# Antibody Fv variants against a Bacillus cereus group I36 protein

The target is a peptidase inhibitor family I36 protein from the Bacillus cereus group.

Target sequence: MFYYEGINDYNNFIMRYGVNTFHEHSNGQGSYFTMSSGDSTNYVGDVWNDRVSSVTIAPRTLIILFSDRNFYGETHRVVNYGNSSKFYTLPRDWSDRTTSIETYNLA

Starting Fv, with heavy and light chains each numbered sequentially: VH: QVQLVQSGAEVKKPGASVKVSCKAFGYTFTEYFLHWVRQAPGQGLEWVGWILPDLGITNYAQKFQGRVTMTRDTSISTAYMELSRLRSDDTAVYYCARAGLSGQALAIWGQGTMVTVSS VL: DIQMTQSPSSVSASVGDRVTIACRASESIRKKLNWYQQRPGKAPQLLIYAADDLQSGVPSRFSGSGSGTDFTLTINSLQPEDFATYYCQQTWELLLTFGGGTKLEIK

Modelled complex:
């Protein structure tokens, strides 16, 4: 097993299970909730159903957004291969549609 | 009638490359992750990587980085795995497998493609 | 990477026996654990996903349990067709890893 090499490598190791933020507004403002990379929710709750408009994606994370509960319906996938969090505005046809979410660590 | 059908067995010399195909039937090819898993004779399962066909994005096991390339042709619902600079220890059955929409459970497997690397 | 350790590496049992197979993850994977059966000369088949959910068409004598790092596959009333090798597999990271396998031999 190698120790990290340089600050970017250390940050990748430390941020492997980072935190993703799901925002109410397309500009990343408003109310939000969070999910750790690797977590899933079969329902975002009545308050948050059909309200997510943008996402701040943790390093090395894949997010799958589902239009129905329990991981059914249409999907939208966003990926961050990078070493730092990435802000992403959902496309118009996916704003306010998210009902369940899976996240995955890319390692 | 969801099915994955793979190309036939290959015999290769060390240093060559092999490209295995996996054709999908009975489902929307672009909606599901496709994984490649290999199994050397008498050994366990070893994950090689995945491709997400709608975006063409991939992720490979570190062991195969730089030697494997996974691609697809969405017009014919076919995925490919190419492994280069073959060694004798690459001799294995190579499977493609489709994950479900969630949980990355590999519910659908191809029949496997035997790749033999020998001098 | 998340390492998956299976035990025992092999087991012999009689038809009608109850068999348990263990799988341990090197770190918490919550319930992101799948089980596969592979009969000789065949491709693997999914038995259980999400630690304890039975795949469609799998006999009810198969069950899974566990969460976190320790998981168990149980076969109640072992049948002759259950002669196979069983693999666990984590999906907490999209760098999938399999356990080393447990070979079940019928006496």
């Amino acid at each position: 097993m190698f120790y990290y090499e340089g600050i970017n490598d250390y940050n990748n190791f430390i941020m492997r299970y980072g935190v993703n933020t799901f925002h109410e507004h397309s500009n990343g403002q408003g109310s939000y909730f969070t999910m750790s990379s690797g977590d899933s929710t079969n329902y975002v709750g009545d308050v948050w159903n059909d309200r997510v408009s943008s996402v701040t994606i943790a390093p090395r994370t894949l997010i799958i957004l589902f239009s129905d509960r329990n991981f059914y319906g249409e999907t939208h996938r966003v990926v961050n291969y990078g070493n730092s969090s990435k802000f992403y505005t959902l496309p118009r046809d996916w704003s306010d549609r998210t009902t369940s979410i899976e996240t995955y660590n890319l390692a | 009638q969801v099915q994955l059908v793979q190309s036939g067995a290959e015999v290769k010399k060390p240093g060559a490359s092999v490209k295995v195909s996996c054709k999908a039937f009975g489902y929307t090819f672009t909606e599901y992750f496709l994984h490649w898993v290999r199994q050397a004779p008498g050994q366990g399962l070893e994950w090689v990587g995945w491709i997400l066909p709608d975006l063409g994005i991939t992720n490979y096991a570190q062991k195969f980085q730089g030697r494997v390339t996974m691609t697809r042709d969405t017009s014919i619902s076919t995925a490919y795995m190419e492994l280069s600079r073959l060694r004798s220890d690459d001799t294995a059955v190579y499977y493609c497998a489709r994950a479900g929409l969630s949980g990355q459970a590999l519910a659908i497997w191809g029949q496997g493609t035997m790749v033999t690397v020998s001098s | 990477d998340i390492q998956m350790t299976q035990s025992p590496s092999s087991v012999s049992a009689s038809v009608g026996d109850r068999v348990t197979i263990a799988c341990r993850a090197s770190e918490s994977i919550r319930k992101k654990l799948n089980w596969y059966q592979q009969r000789p000369g065949k491709a693997p088949q999914l038995l259980i996903y999400a630690a304890d959910d039975l795949q469609s068409g799998v006999p009810s004598r198969f069950s899974g349990s566990g969460s976190g790092t320790d998981f168990t596959l149980t076969i109640n009333s072992l049948q002759p067709e259950d002669f196979a090798t069983y693999y666990c597999q984590q999906t907490w990271e999209l760098l999938l890893t399999f356990g080393g396998g447990t070979k079940l031999e019928i006496k």

All structures and binding outcomes here are computed predictions, with no affinity measurements behind them.

## The light-chain loops and heavy CDR-H1

Round 1 makes light Lys32→Phe and light Glu93→Asn, and computed binding goes down relative to the starting design. In that parent, light Lys32 in CDR-L1 hydrogen-bonds to the backbone of target Gly38. Light Glu93 in CDR-L3 forms a salt bridge with target Arg16 and a hydrogen bond with target Tyr17. Phenylalanine has no side-chain donor and asparagine no charge, which may explain the loss, but the variant cannot be placed reliably on the target.

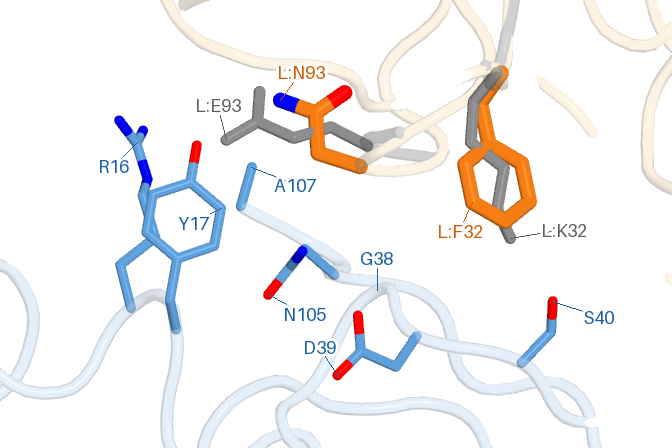
Light Glu93→Asn and Lys32→Phe laid onto the parent's pose, with old side chains gray, new ones orange and target residues, including Arg16, Tyr17 and Gly38, blue. Dashes in these pictures mark polar contacts in a single prediction; the text goes by what most predictions agree on, which may be fewer bonds.

In round 2, heavy Phe33→Val with light Glu27→Ala comes out behind in the prediction, so the starting design remains the parent. Heavy Phe33 rests against target Leu62 and Ile64, while light Glu27 hydrogen-bonds to target Tyr17. The shorter replacements plausibly fail to reach these partners, although there is no dependable model of the complex to confirm it.

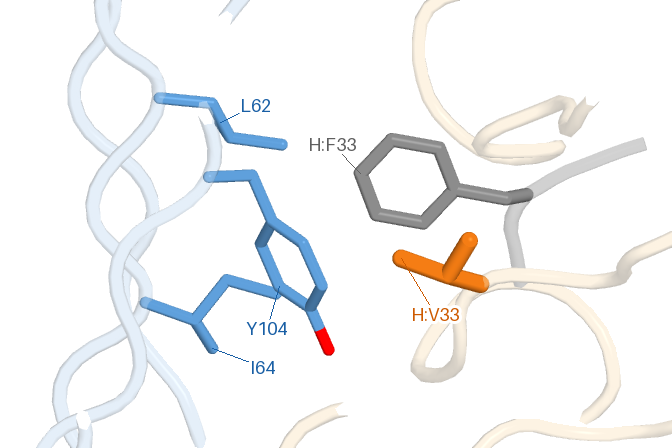
Heavy Phe33→Val beside target Leu62, Ile64 and Tyr104.

## CDR-H3 and the surrounding loops

Round 3 combines heavy Leu101→Gln and heavy Ser102→Arg in CDR-H3. The variant is predicted to bind far better and becomes the parent. Heavy Leu101 only grazes target Phe66 and Glu102, whereas glutamine settles against target Ile64 and Thr75. Heavy Ser102 lies against target Phe71 and Glu102, while arginine reaches target Phe66 and hydrogen-bonds to the backbone of Phe71 and Gly73.

Longer side chains with polar ends seem to suit this meeting of strands and loop, though the credit cannot be divided between them. Elsewhere, heavy Trp50 gains contact with target Tyr81, heavy Gln104 with target Leu62, and light Lys32 with the backbone of target Thr103. Heavy Phe33 leaves target Ile64, and light Glu93 loses its salt bridge.

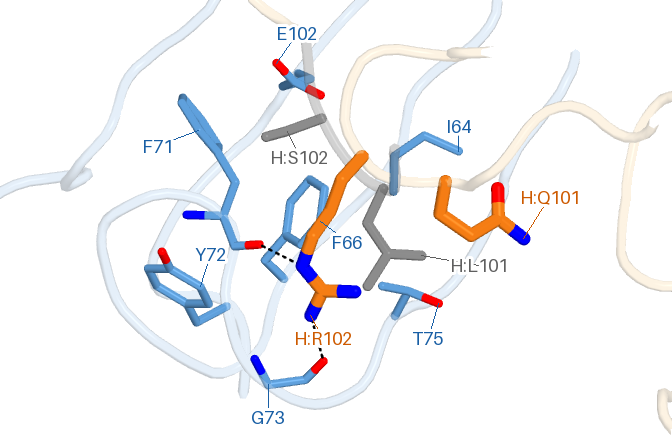
Heavy Leu101→Gln and Ser102→Arg among target Ile64, Phe66, Phe71, Gly73 and Thr75.

With light Lys32→Asp and light Trp92→His in round 4, the modelled interface deteriorates sharply. The parent's lysine bonds to the backbone of target Gly38 and Thr103 and leans on Tyr104. Its tryptophan covers target Tyr17 and Gly38, hydrogen-bonds to Tyr17, and holds target Asn105 through its main chain. No trustworthy pose emerges for the variant, but aspartate cannot donate to backbone carbonyls, and histidine offers a smaller packing surface.

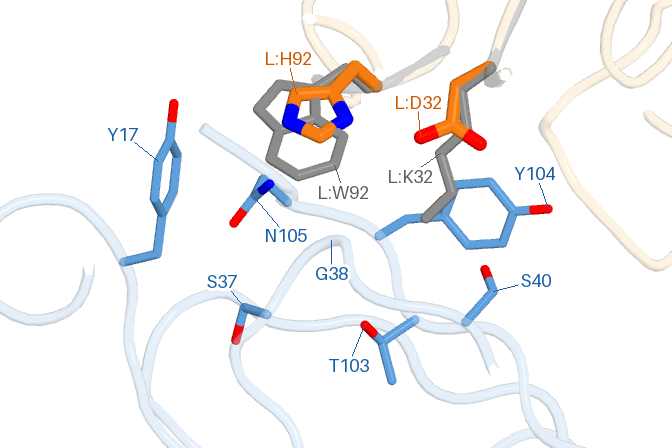
Light Lys32→Asp and Trp92→His overlaid on the parent's pose, near target Tyr17, Gly38, Thr103 and Asn105.

Round 5 tries heavy Leu52→Met and light Lys32→Phe, and computed binding drops steeply. Heavy Leu52 in CDR-H2 sits against target Arg77, and light Lys32 links the backbone of target Gly38 and Thr103. The variant's placement is uncertain. Losing the lysine's amino group is the larger chemical change, but the methionine may also contribute.

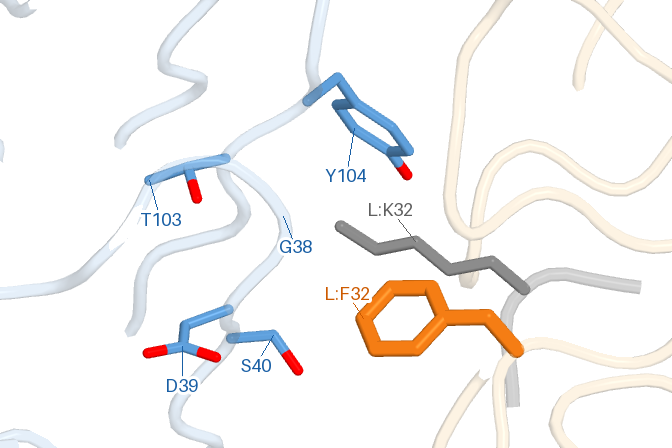
Light Lys32→Phe with target Gly38, Ser40, Thr103 and Tyr104.

Heavy Arg102→Ser and light Trp92→Phe, in round 6, come out far behind in the prediction. Serine presumably lacks the reach that takes arginine to target Phe66 and the backbone of Phe71 and Gly73. Phenylalanine keeps a ring to offer target Tyr17 and Gly38, but it is smaller and lacks the indole NH. Without a reliable pose, either loss could be responsible.

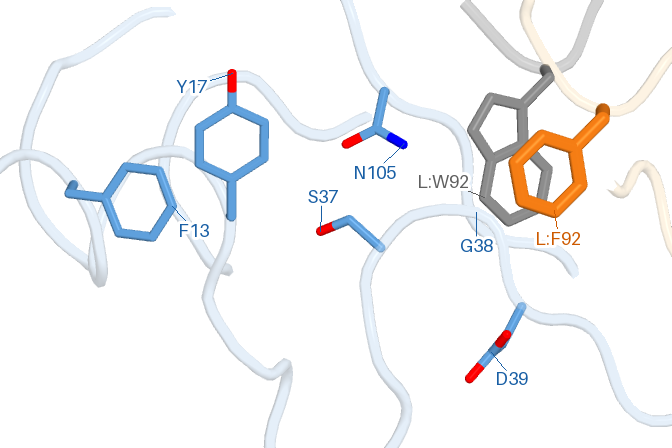
Light Trp92→Phe near target Phe13, Tyr17, Gly38 and Asn105.

Round 7 brings together heavy Phe33→Ser, heavy Gln101→Leu and light Glu93→Asp, and the variant is predicted to bind much worse. In the parent, heavy Phe33 meets target Leu62 and Leu106, heavy Gln101 meets target Ile64 and Thr75, and light Glu93 only brushes target Asn105. The heavy-chain substitutions have more contact to lose and are the likelier causes, though the new arrangement is unresolved.

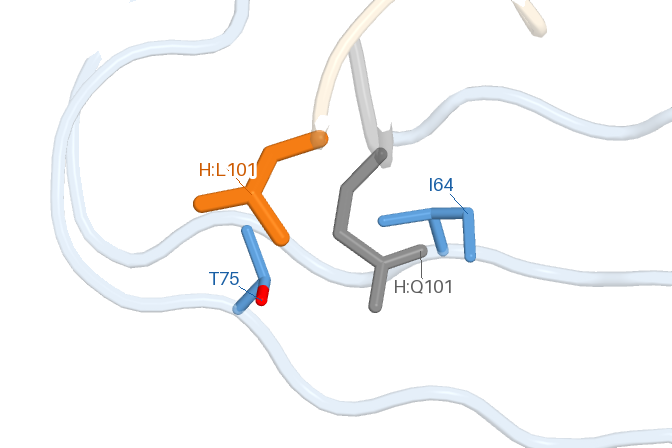
Heavy Gln101→Leu superimposed on the parent's pose, beside target Ile64 and Thr75.

Round 8 tests heavy Gly103→Gln alone, and computed binding goes down. The glycine's main chain hydrogen-bonds to target Glu102 and Tyr104. Glutamine keeps those bonds and adds a side-chain bond to Glu102, while heavy Arg102 gains contact with target Phe71. The contacts do not explain the decline, and an extra modelled hydrogen bond is evidently no guarantee of a gain. The round 3 design stays the parent.

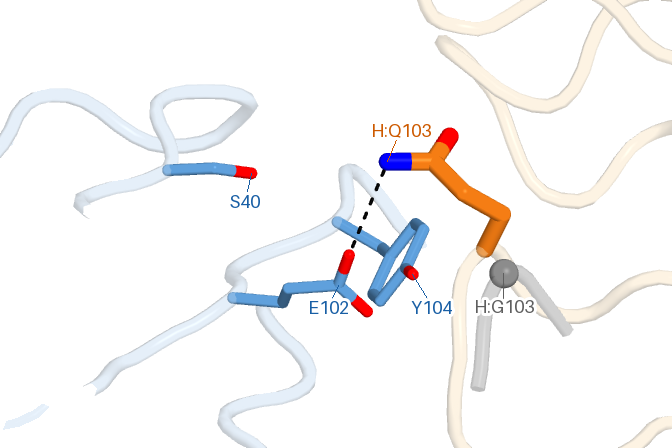
Heavy Gly103→Gln with target Ser40, Glu102 and Tyr104.

## Around target Arg77, Tyr81 and Tyr104

In round 9, heavy Tyr32→Trp, heavy Leu52→Asp and light Glu93→Ile go in together. The modelled interface improves, and all three are carried forward. Where leucine simply rests on target Arg77, heavy Asp52 forms a salt bridge with it and also touches and hydrogen-bonds to target Tyr81. Light Ile93 trades a faint contact with target Asn105 for nonpolar packing against Ala107. Heavy position 32 stays marginal, skimming target Thr75 instead of Arg77.

The neighbours adjust too. Heavy Asp54 gives up its own salt bridge to target Arg77, and the backbone of heavy Thr30 bonds to that arginine. Heavy Gln101 shifts from target Ile64 to Phe66 and the Gly73 backbone, and heavy Arg102 loses its bond to the target Phe71 backbone. No single substitution can be credited.

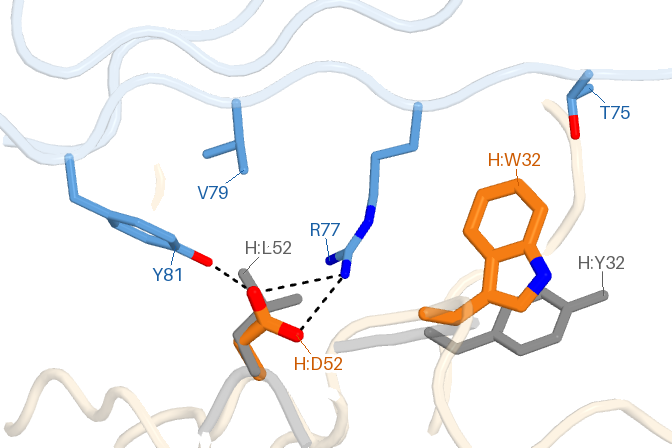
Heavy Leu52→Asp and Tyr32→Trp around target Thr75, Arg77, Val79 and Tyr81.

Round 10 makes heavy Gly103→Thr, heavy Gln104→Asn and light Lys32→Phe, and falls far behind the new parent in the prediction. Heavy Thr103 loses the main-chain bonds to target Glu102 and Tyr104. Heavy Asn104 hardly reaches that tyrosine, which the parent's glutamine holds through packing and a backbone bond. Light Phe32 merely grazes target Gly38, where lysine bonds to Gly38, Ser40 and Thr103. Heavy Arg102 also lets go of target Tyr72, and light Trp92 loses a bond to target Asn105, suggesting that a polar network spanning both chains loosens.

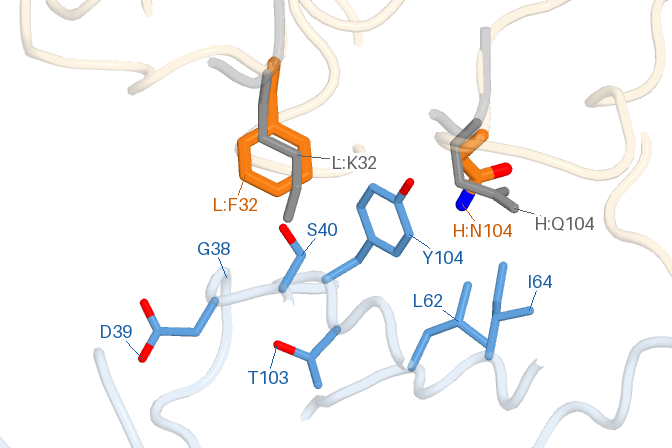
Light Lys32→Phe and heavy Gln104→Asn near target Gly38, Ser40, Thr103 and Tyr104.

## The target's Phe71 loop and C-terminal stretch

Round 11 introduces heavy Asp52→Gln, heavy Arg102→Phe and light Glu27→Tyr. Computed binding is about level, and the parent is kept. Heavy Gln52 stays against target Tyr81 but loses the hydrogen bond to it and the Arg77 salt bridge. Heavy Phe102 lies on target Phe71 and Tyr72 without arginine's bond to Tyr72. Light Tyr27 finds no steady partner, where glutamate pairs with target Arg16. Either these polar contacts matter little, or new packing offsets them: heavy Trp32 now meets target Arg77, and heavy Gln104 meets target Ile64.

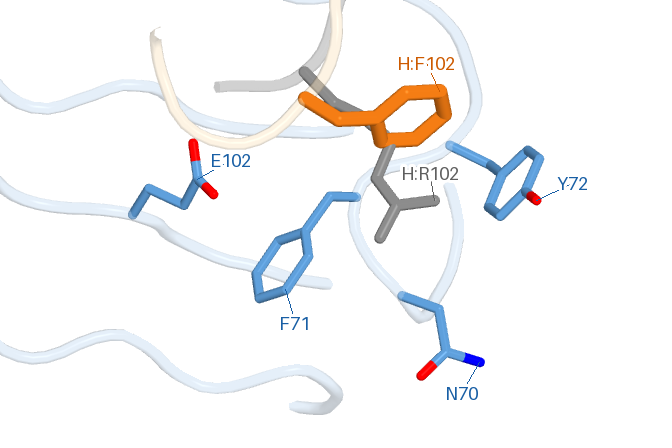
Heavy Arg102→Phe beside target Asn70, Phe71, Tyr72 and Glu102.

With heavy Arg102→Asn, light Lys32→Phe and light Trp92→Phe, the round 12 variant is predicted to bind far worse. It shortens the side chain facing target Phe71 and Tyr72, and removes the light-chain donors to target Tyr17, Gly38, Ser40 and Thr103. The model settles on no clear binding mode. Since round 11 tolerates losing the arginine, the light-chain pair is the stronger suspect.

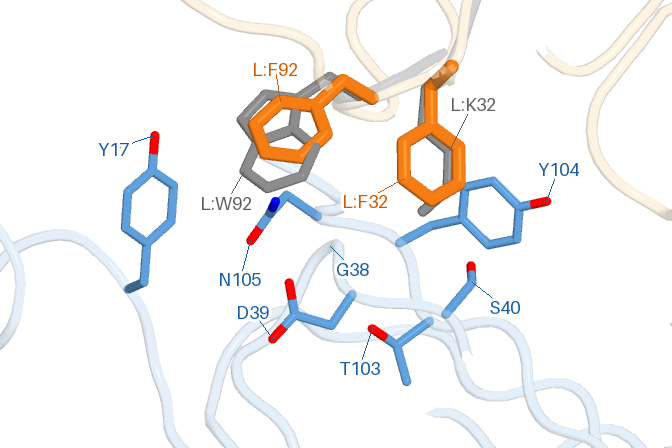
Light Lys32→Phe and Trp92→Phe laid onto the parent's pose, with target Tyr17, Gly38, Thr103 and Asn105.

Round 13 isolates heavy Arg102→Leu, and the prediction is essentially unchanged, so the parent stays. Leucine keeps contact with target Phe71 but not Tyr72. Hydrogen bonds also disappear between heavy Thr30 and target Arg77, heavy Gly103 and target Glu102, and light Lys32 and target Ser40. In this background, heavy position 102 appears to need no positive charge, and nonpolar contact with the Phe71 ring may be enough.

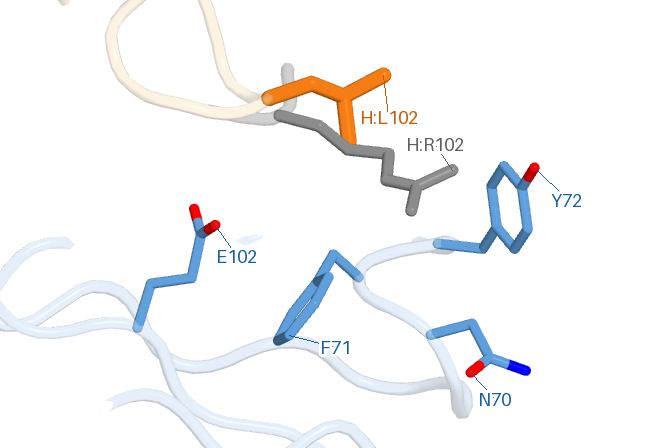
Heavy Arg102→Leu with target Asn70, Phe71, Tyr72 and Glu102.

Light Ile93→Leu, in round 14, comes out roughly even in the prediction and is not carried forward. Both isomers touch target Ala107, and leucine also reaches Asn105. This spot by the target's C-terminus seems indifferent to where the aliphatic side chain branches.

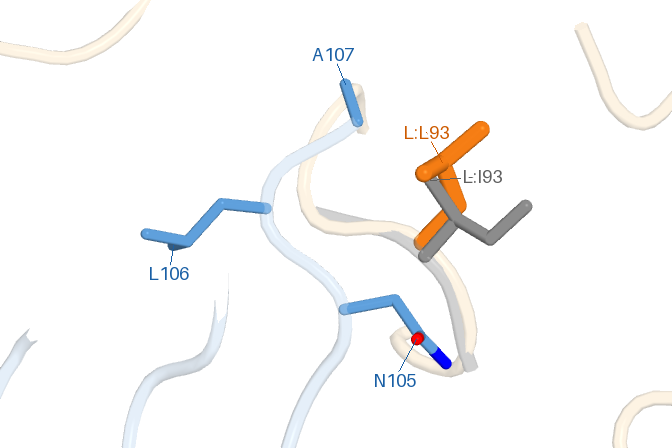
Light Ile93→Leu next to target Asn105, Leu106 and Ala107.

Round 15 combines heavy Asp52→Tyr, Arg102→Trp and Gly103→Ser, and the modelled interface deteriorates greatly. Heavy Tyr52 lies against target Arg77 and Val79, without aspartate's salt bridge or its hold on Tyr81. Heavy Trp102 keeps target Phe71 and adds a backbone bond to Tyr104, but leaves Tyr72. Heavy Ser103 bonds to target Tyr104 and no longer to Glu102. Heavy Thr30, Leu55 and Gln101 also lose contacts, so the added bulk may shift the heavy-chain loops, though the causes cannot be separated.

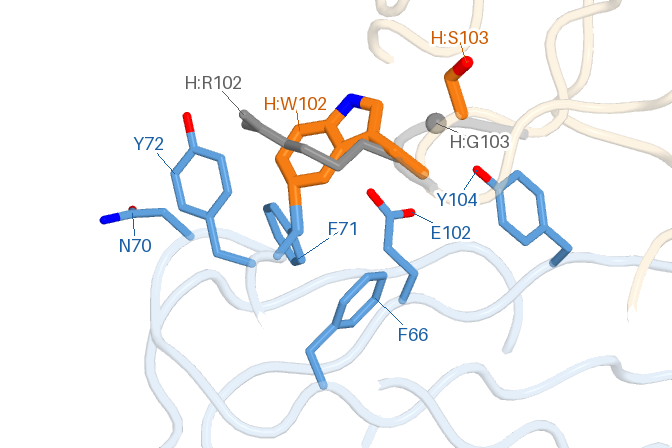
Heavy Arg102→Trp and Gly103→Ser among target Phe71, Tyr72, Glu102 and Tyr104.

In round 16, heavy Asp52→Lys, heavy Arg102→Pro and light Arg30→Ser leave computed binding about where it is, and the parent is retained. Heavy Lys52 still touches target Tyr81, and heavy Pro102 still touches target Phe71. The salt bridges from heavy Asp52 to target Arg77 and from light Arg30 to target Asp39 are gone. Heavy Gln101 may compensate through new contacts with target Ile64, Thr75 and Arg77. As in round 11, packing against the target's rings seems to count for more than charge pairing.

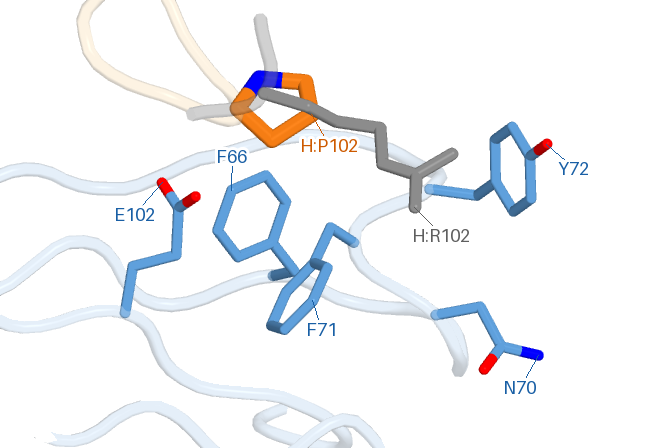
Heavy Arg102→Pro near target Phe66, Phe71 and Tyr72.

Round 17 tests heavy Gly103→Tyr alone. Computed binding goes up, and the variant becomes the parent. The main-chain bonds to target Glu102 and Tyr104 persist, the new ring rests against target Phe71, and heavy Phe33 gains contact with target Arg77. Glutamine preserves the same bonds in round 8, on an earlier parent, yet falls behind. The benefit therefore probably comes from aromatic packing rather than size alone.

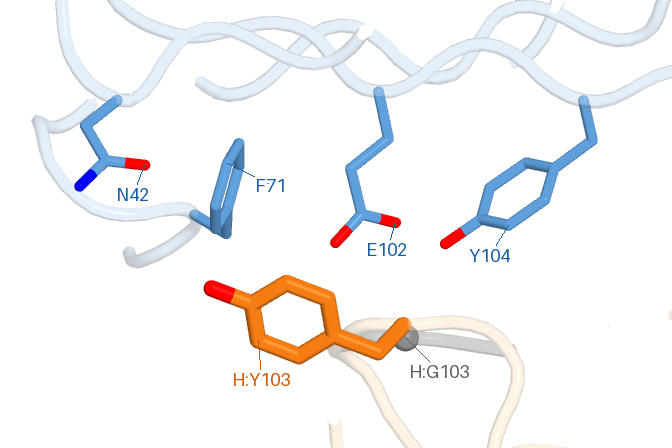
Heavy Gly103→Tyr with target Asn42, Phe71, Glu102 and Tyr104.

Round 18 pairs heavy Phe33→Tyr with light Leu94→Gly and comes out far behind in the prediction. The parent's heavy Phe33 nestles among target Arg77, Tyr81 and Leu106. Light Leu94 contacts target Tyr104 and Leu106 and pairs backbone to backbone with Asn105. Glycine removes that side chain and may loosen the loop, while the tyrosine hydroxyl may fit poorly, but no reliable pose is available to distinguish these effects.

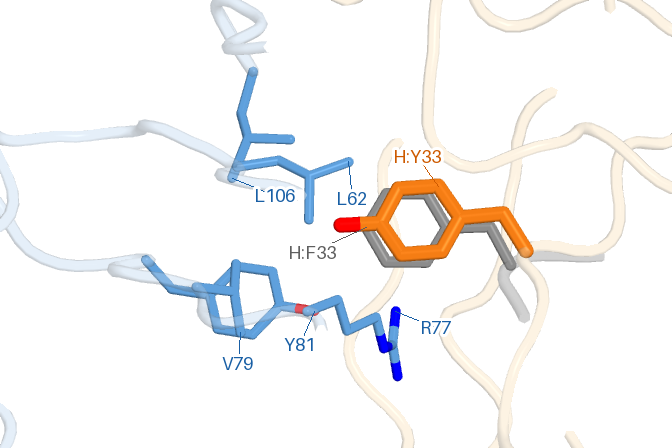
Heavy Phe33→Tyr overlaid on the parent's pose, among target Leu62, Arg77, Tyr81 and Leu106.

## The whole interface

The round 17 variant is the best overall and is predicted to bind far better than the start, with a confidently modelled interface. It carries heavy Tyr32→Trp, Leu52→Asp, Leu101→Gln, Ser102→Arg and Gly103→Tyr, together with light Glu93→Ile.

Final Fv: VH: QVQLVQSGAEVKKPGASVKVSCKAFGYTFTEWFLHWVRQAPGQGLEWVGWIDPDLGITNYAQKFQGRVTMTRDTSISTAYMELSRLRSDDTAVYYCARAGQRYQALAIWGQGTMVTVSS VL: DIQMTQSPSSVSASVGDRVTIACRASESIRKKLNWYQQRPGKAPQLLIYAADDLQSGVPSRFSGSGSGTDFTLTINSLQPEDFATYYCQQTWILLLTFGGGTKLEIK

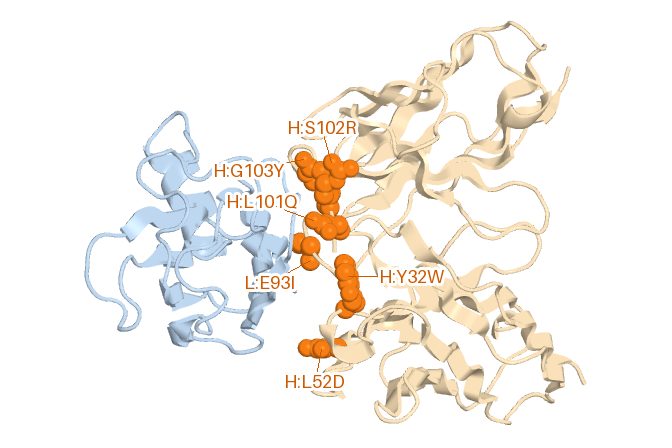
The final complex, with the target pale blue, the binder pale orange and side chains that differ from the start as orange spheres.

The predictions favor a CDR-H3 that covers the target's Phe71 loop while its main chain bonds to target Glu102 and Tyr104. Heavy Gln101 and Arg102 together give the largest gain, although leucine later serves about as well at 102, and phenylalanine and proline are tolerated in combinations. At heavy 103, tyrosine is favored over glycine and glutamine is not, while serine and threonine appear only in losing combinations.

Around target Arg77, Tyr81 and Leu106, the models favor phenylalanine at heavy 33 and a side chain at heavy 52 that stays against Tyr81, as aspartate, glutamine and lysine do. On the light chain, they favor Lys32 as a donor to the target backbone, Trp92 against target Tyr17 and Gly38, Leu94 along target Tyr104 to Leu106, and isoleucine or leucine at 93 beside target Ala107.

Every variant that replaces heavy Phe33 or light Lys32, Trp92 or Leu94 is predicted to bind worse, so these are best left alone, though none is tested singly. The salt bridges from light Glu27, light Arg30 and heavy Asp52 look more negotiable. Overall, the predictions favor keeping the backbone hydrogen bonds and close packing on the target's aromatic rings over preserving any particular charge pair.